User: A phenylalanine on a helix, with glutamines nearby, marks this site on a DUF2789 domain-containing protein.

The target is: MHIENHSITSLFEQLGIGDSEEDINRFINRFAPIPSAVELHEAHCWNQSQAAFLKQAKEEDADWAEVVDQLNVMLRQA

The starting nanobody, numbered sequentially rather than by an antibody scheme, is: EVQLLESGGGEVQPGGSLRLSCAASGFTISKSFMHWYRQAPGKQREWVSTIFKTGRTVYASSVKGRFTISRDNAKNTLYLQMSSLRAEDTAVYYCAKPIINRQPGDEELYWGQGTLVTVKP

In silico complex, binder last:
Amino acid sequence: MHIENHSITSLFEQLGIGDSEEDINRFINRFAPIPSAVELHEAHCWNQSQAAFLKQAKEEDADWAEVVDQLNVMLRQA
Amino acid sequence: EVQLLESGGGEVQPGGSLRLSCAASGFTISKSFMHWYRQAPGKQREWVSTIFKTGRTVYASSVKGRFTISRDNAKNTLYLQMSSLRAEDTAVYYCAKPIINRQPGDEELYWGQGTLVTVKP
């Protein structure tokens, strides 16, 4: 079984948004910080399918859960 | 030219099942996100389900466990298997494909014409 690349870049590609280093940095700068009371998937920056992926992938796929947690940290520390 | 053509709608009793189809042309369905949306009379269009390029599926909480999105890449066709249907599922159902050049948040979509599903009260 080939282990798929689970990274911030592949998460952005999965979400269907710009996934170049520059695009990712711009996204983080634009939307960070998310208020501490707001769950990652509840942030205003996601459309409904993106929000659902972040919630359901975290619950159902340990490899995506690690990357989603990394994004969560990134969006709270900017 | 991107075209999306839904079919399979009709009348059903509560608890019944229907399978909707969306024939796609002008692009390869497996290389795109594909969505189902629905619009009930007098309401705003709401997201129902998405199948991602990788085949991963996600659902609105109102339909999770009752609806299944799938695709047949050889036929370039998207499906929505609906079961345990309720009166509140009555709506025009649309398949949709995002335009590649999009921003986070609101999503620009190509839309089909819709297929009506009526669940009798």

How do they meet?

Advisor: The binder's CDR2 covers target Phe53 and Gln14, while CDR3 reaches the loop around target Cys45. Every structure and outcome here is a computed prediction, with no measurement behind it.

User: Is a binder with methionine in place of Val58, glutamate in place of Tyr59, serine in place of Arg102 and leucine in place of Glu107 going to bind worse?

Advisor: Yes, far worse, by prediction. Binder Val58 ordinarily rests against target Ala52, Phe53 and Gln56, but this candidate has no reliable placement, leaving the cause unclear.

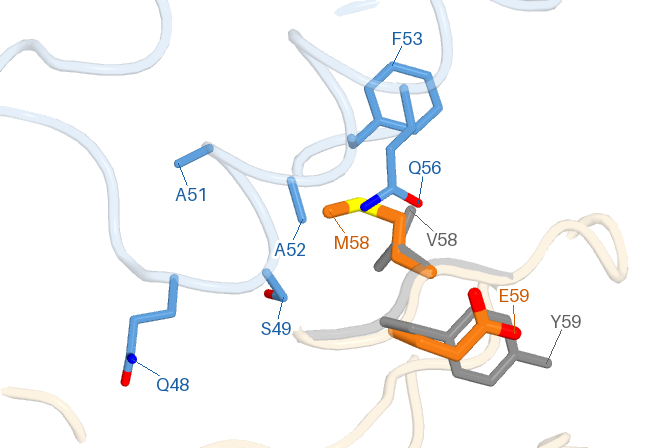
Methionine in place of Val58 and glutamate in place of Tyr59 are overlaid on the earlier pose (old side chains gray, new orange), with target Ala52, Phe53 and Gln56 in blue. Only one of the repeated predictions is pictured each time, with dashes for its possible hydrogen bonds; the discussion ignores those that don't recur across predictions.

User: Say we put tyrosine in place of Phe33, methionine in place of both Thr50 and Phe52, and histidine in place of Tyr59. Gain, loss or no change?

Advisor: A large predicted loss, with no dependable pose. The two original phenylalanines cover target Gln14, Leu15, Gly16 and Phe53, a fit these substitutions may disturb.

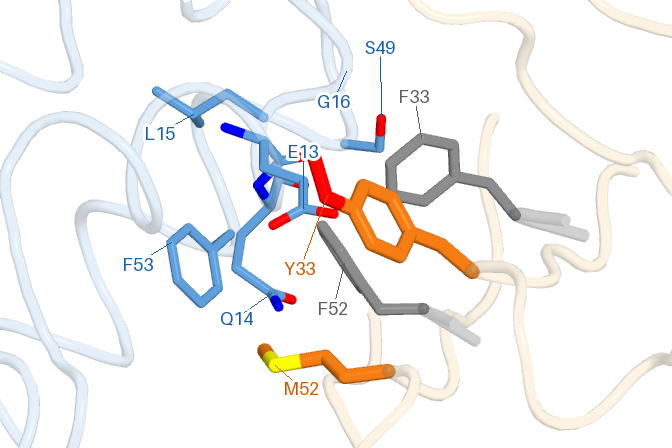
Tyrosine in place of Phe33 and methionine in place of Phe52 appear with target Gln14, Leu15 and Phe53.

User: With tyrosine in place of Phe52, histidine in place of Arg56, leucine in place of Tyr59 and phenylalanine in place of Gly105, is binding tighter or looser?

Advisor: Neither; it is predicted to be similar, so the start remains the template. A salt bridge to target Asp61 disappears, perhaps offset by Tyr52 hydrogen-bonding to target Ser49's backbone and Phe105 meeting target Phe31 and Cys45.

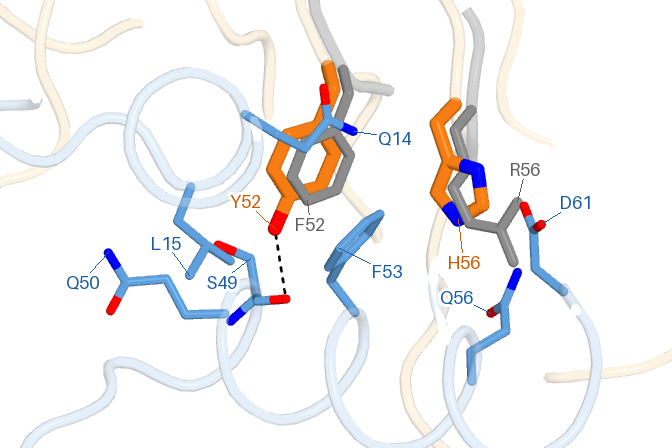
Histidine in place of Arg56 and tyrosine in place of Phe52 appear with target Ser49, Phe53 and Asp61.

User: Should glutamine in place of Arg56 and proline in place of Gly105 go into affinity maturation?

Advisor: Yes; predicted binding improves, making this the template. Binder Gln56 hydrogen-bonds to target Gln14, giving up arginine's packing and salt bridge. Pro105 only grazes the target, but binder Glu107 gains a bond to target Asn47. Either substitution could be responsible.

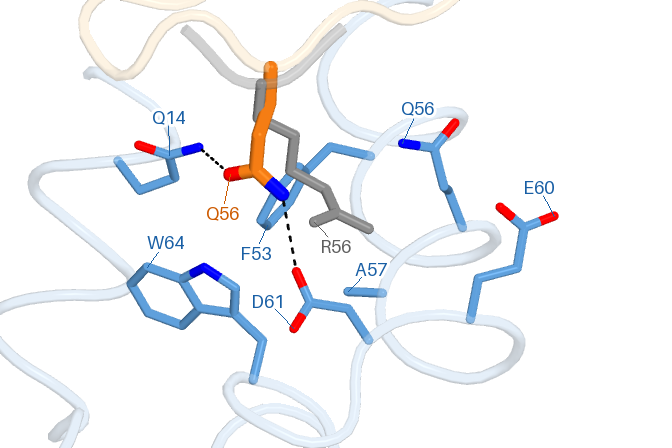
Glutamine in place of Arg56 appears with target Gln14, Phe53 and Asp61.

User: True or false: isoleucine in place of each of Phe33, Phe52, Val58 and Pro104 weakens binding.

Advisor: True; predicted binding falls sharply, and no convincing complex forms. Branched isoleucines may be poor stand-ins for flat rings against target Gln14, Leu15 and Phe53.

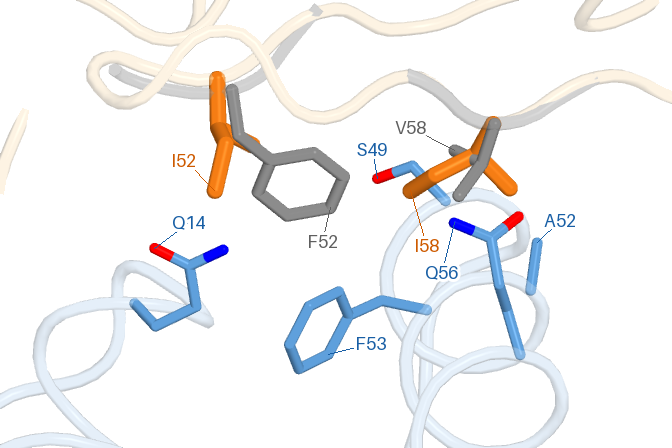
Isoleucines in place of Val58 and Phe52 are overlaid on the earlier pose beside target Ser49 and Phe53.

User: Will phenylalanine in place of Thr50 and histidine in place of Thr54 make binding worse?

Advisor: Yes, far worse in the prediction, with the pose uncertain. These small threonines contact target Ser49 and Gln14 respectively, where rings may not fit.

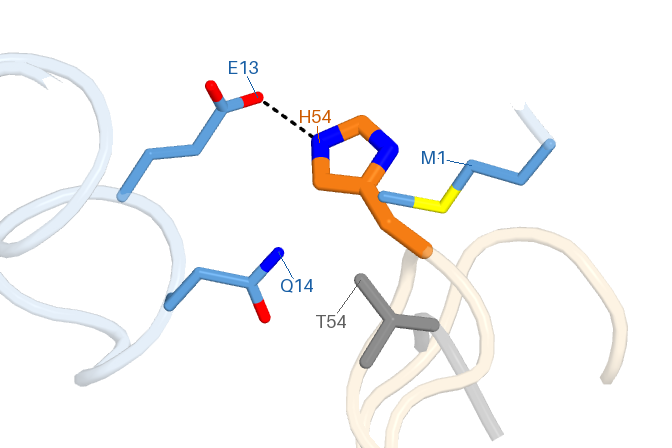
Histidine in place of Thr54 appears with target Glu13 and Gln14.

User: Say we put serine in place of Thr54, tyrosine in place of Gln56, phenylalanine in place of Arg102 and histidine in place of Pro105. Gain or loss?

Advisor: A predicted gain, and the new template. Tyr56 trades the bond to target Gln14 for packing against Phe53, while Ser54 keeps its own Gln14 bond. Phe102 covers target Leu15, Gly16, Asn47 and Gln50, where arginine made little contact. The added packing plausibly helps.

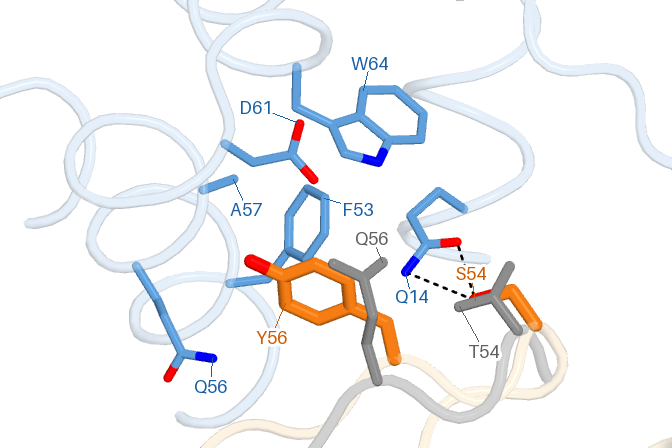
Tyrosine in place of Gln56 and serine in place of Thr54 appear with target Gln14 and Phe53.

User: Is binding tighter or looser with histidine in place of Thr50, asparagine in place of Thr57, leucine in place of Val58 and threonine in place of Glu107?

Advisor: Much looser, as modelled, without a trustworthy pose. Binder Thr50 and Val58 both sit against target Ser49, so larger side chains may crowd that helix.

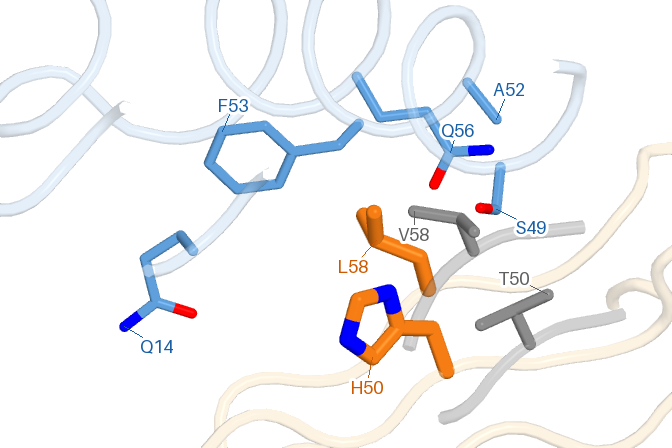
Leucine in place of Val58 and histidine in place of Thr50 appear with target Ser49, Ala52 and Phe53.

User: Should we adopt threonine in place of Ser54, leucine in place of Tyr59, arginine in place of Phe102 and serine in place of Pro104?

Advisor: Yes; computed binding improves, and this becomes the template. The restored Arg102 now forms a salt bridge with target Asp23 and bonds to Ile17's backbone, while binder Gln103 gains a bond to target Leu15's backbone. Leu59 and Ser104 make little contact, but removing proline may let CDR3 settle differently.

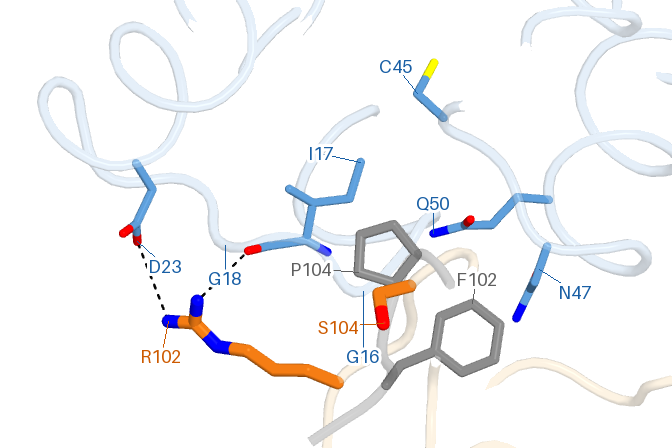
Arginine in place of Phe102 and serine in place of Pro104 appear with target Ile17, Asp23 and Asn47.

User: True or false: serine in place of Thr54 with arginine in place of Tyr56 binds less well.

Advisor: True, by prediction. Ser54 still bonds to target Gln14. Arginine regains the bridge to target Asp61 but loses tyrosine's contacts with target Gln56, apparently a poor exchange.

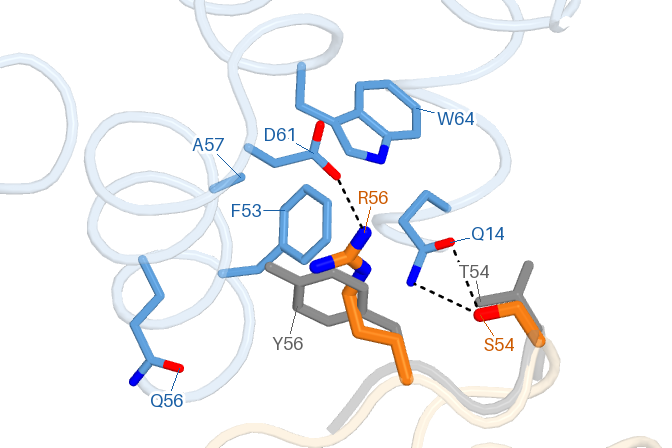
Arginine in place of Tyr56 and serine in place of Thr54 appear with target Gln14, Gln56 and Asp61.

User: Will a candidate with leucine in place of Thr54, threonine in place of Gln103, glutamine in place of Ser104 and tryptophan in place of His105 bind worse?

Advisor: Yes, far worse, as computed. Shorter Thr103 loses hydrogen bonds to target Leu15, Gly16, Asn47 and Ser49. Leu54 lacks the hydroxyl for target Gln14, and Trp105 loses histidine's contacts with target Phe31 and Trp46. Any of these may contribute.

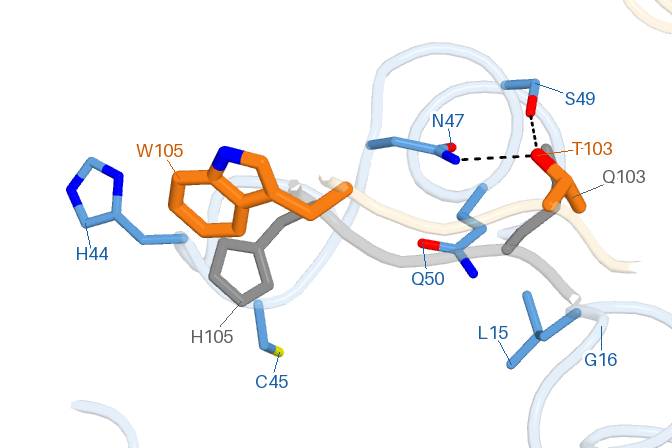
Threonine in place of Gln103 and tryptophan in place of His105 appear with target Leu15, Cys45 and Asn47.

User: Say we put leucine in place of Phe52 and methionine in place of His105. Gain or loss?

Advisor: A predicted loss. Methionine keeps histidine's packing partners, whereas leucine loses touch with target Ser49, suggesting the missing phenyl ring matters. Two hydrogen bonds to target Gln56 also disappear.

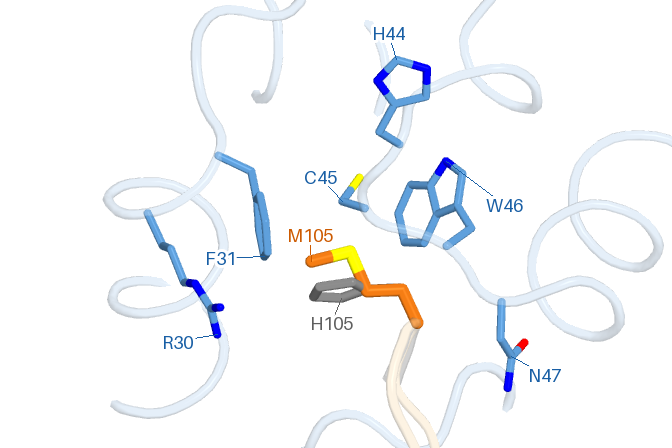
Methionine in place of His105 appears with target Phe31, Cys45 and Trp46.

User: Does alanine in place of Phe52 with threonine in place of Ser104 bind more tightly or more loosely?

Advisor: Far more loosely in the prediction, with no settled pose. Ser104 hardly contacts the target, so the likelier cause is removing the ring that lies against target Gln14, Ser49 and Phe53.

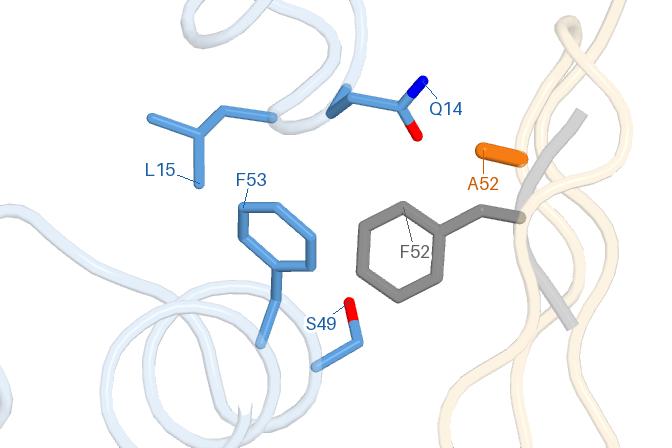
Alanine in place of Phe52 appears with target Gln14, Ser49 and Phe53.

User: Should phenylalanine in place of Tyr56 and glycine in place of Val58 go forward?

Advisor: No; expected binding drops steeply. Phe56 keeps the ring's packing, but glycine, lacking a side chain, gives up valine's contacts with target Ser49, Ala52 and Phe53.

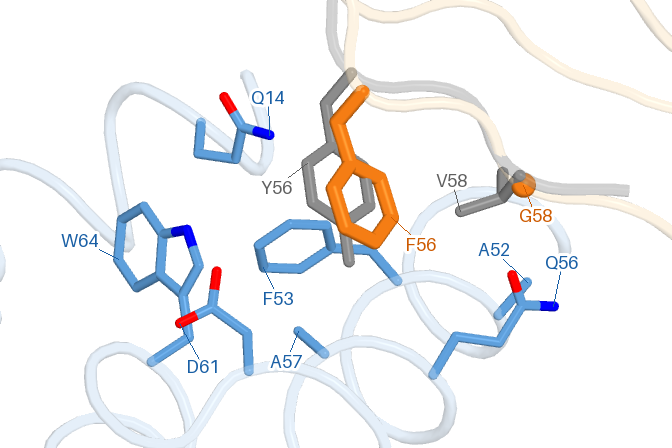
Phenylalanine in place of Tyr56 and glycine in place of Val58 appear with target Ala52, Phe53 and Gln56.

User: True or false: phenylalanine in place of Tyr56 with proline in place of His105 falls short of the template.

Advisor: False; predicted binding is about equal, and the template stays. Pro105 still meets target Cys45 and Trp46. Tyrosine's hydrogen bond to target Gln56 seems dispensable, which points to Gly58 as the previous candidate's problem.

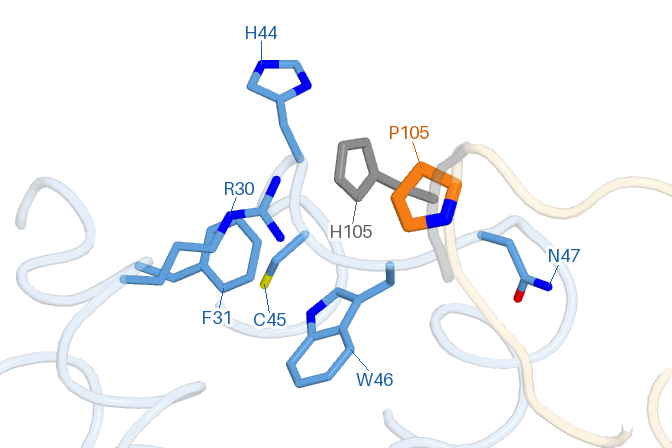
Proline in place of His105 appears with target Phe31, Cys45 and Trp46.

User: Will asparagine in place of both Lys53 and Tyr56, glycine in place of Val58 and aspartate in place of Glu107 make binding worse?

Advisor: Yes, far worse by prediction, with no credible placement. Shrinking both Tyr56 and Val58 probably strips away much of the packing around target Phe53.

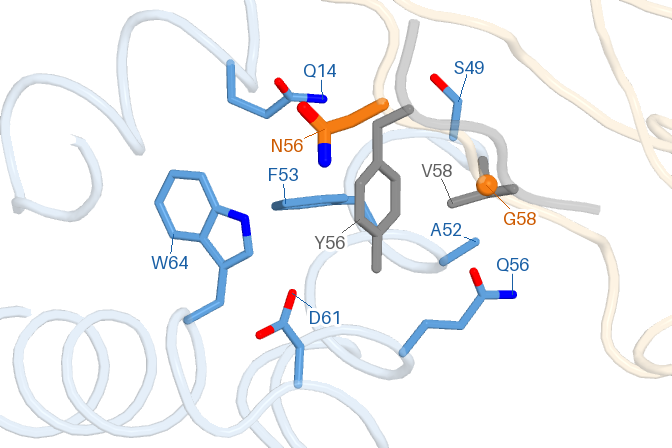
Asparagine in place of Tyr56 and glycine in place of Val58 appear with target Ala52, Phe53 and Gln56.

User: Say we put methionine in place of Phe52 and histidine in place of Gln103. Gain or loss?

Advisor: A large predicted loss. Met52 touches target Phe53 but no longer Gln14 or Ser49. His103 keeps several of glutamine's bonds yet loses those to target Leu15 and Gln50. Both substitutions may cost something.

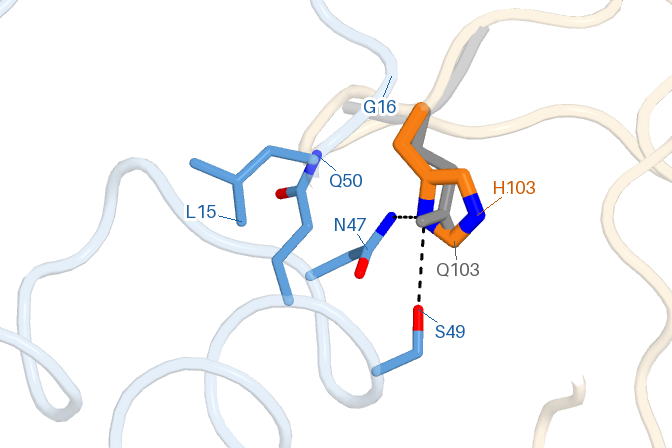
Histidine in place of Gln103 appears with target Leu15, Asn47 and Gln50.

User: Which candidate ranks highest overall?

Advisor: The one with tyrosine in place of Arg56, leucine in place of Tyr59, serine in place of Pro104 and histidine in place of Gly105, predicted to bind far better than the start.

Its sequence is: EVQLLESGGGEVQPGGSLRLSCAASGFTISKSFMHWYRQAPGKQREWVSTIFKTGYTVLASSVKGRFTISRDNAKNTLYLQMSSLRAEDTAVYYCAKPIINRQSHDEELYWGQGTLVTVKP

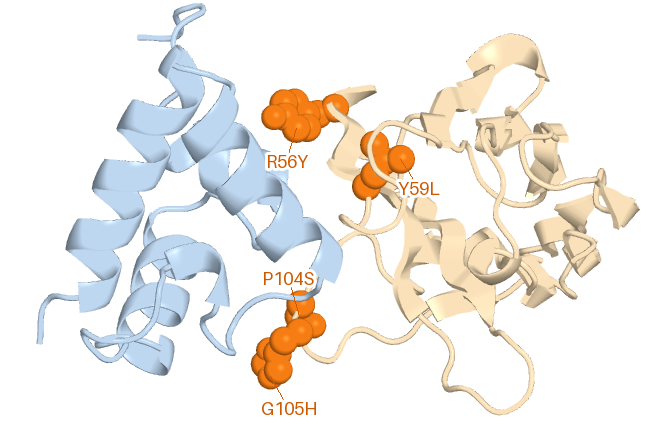
The whole complex shows the target in pale blue and the binder in pale orange, with side chains that differ from the start as orange spheres.

User: What does this target want from a binder?

Advisor: Around target Phe53, the predictions favor aromatic rings at binder positions 52 and 56 and a compact valine at 58. Alongside, they favor keeping binder Phe33 and Thr50, with a small hydroxyl side chain at 54 for target Gln14.

In CDR3, they favor Gln103 for its hydrogen-bond network, Arg102 when it can reach target Asp23, and a residue at 105, such as histidine or proline, that rests against target Cys45 and Trp46.

They argue against bulk at binder positions 50 and 54, nonaromatic residues at 52, glycine at 58 and replacing Gln103. Because the substitutions come in groups, these single-position preferences remain inferences.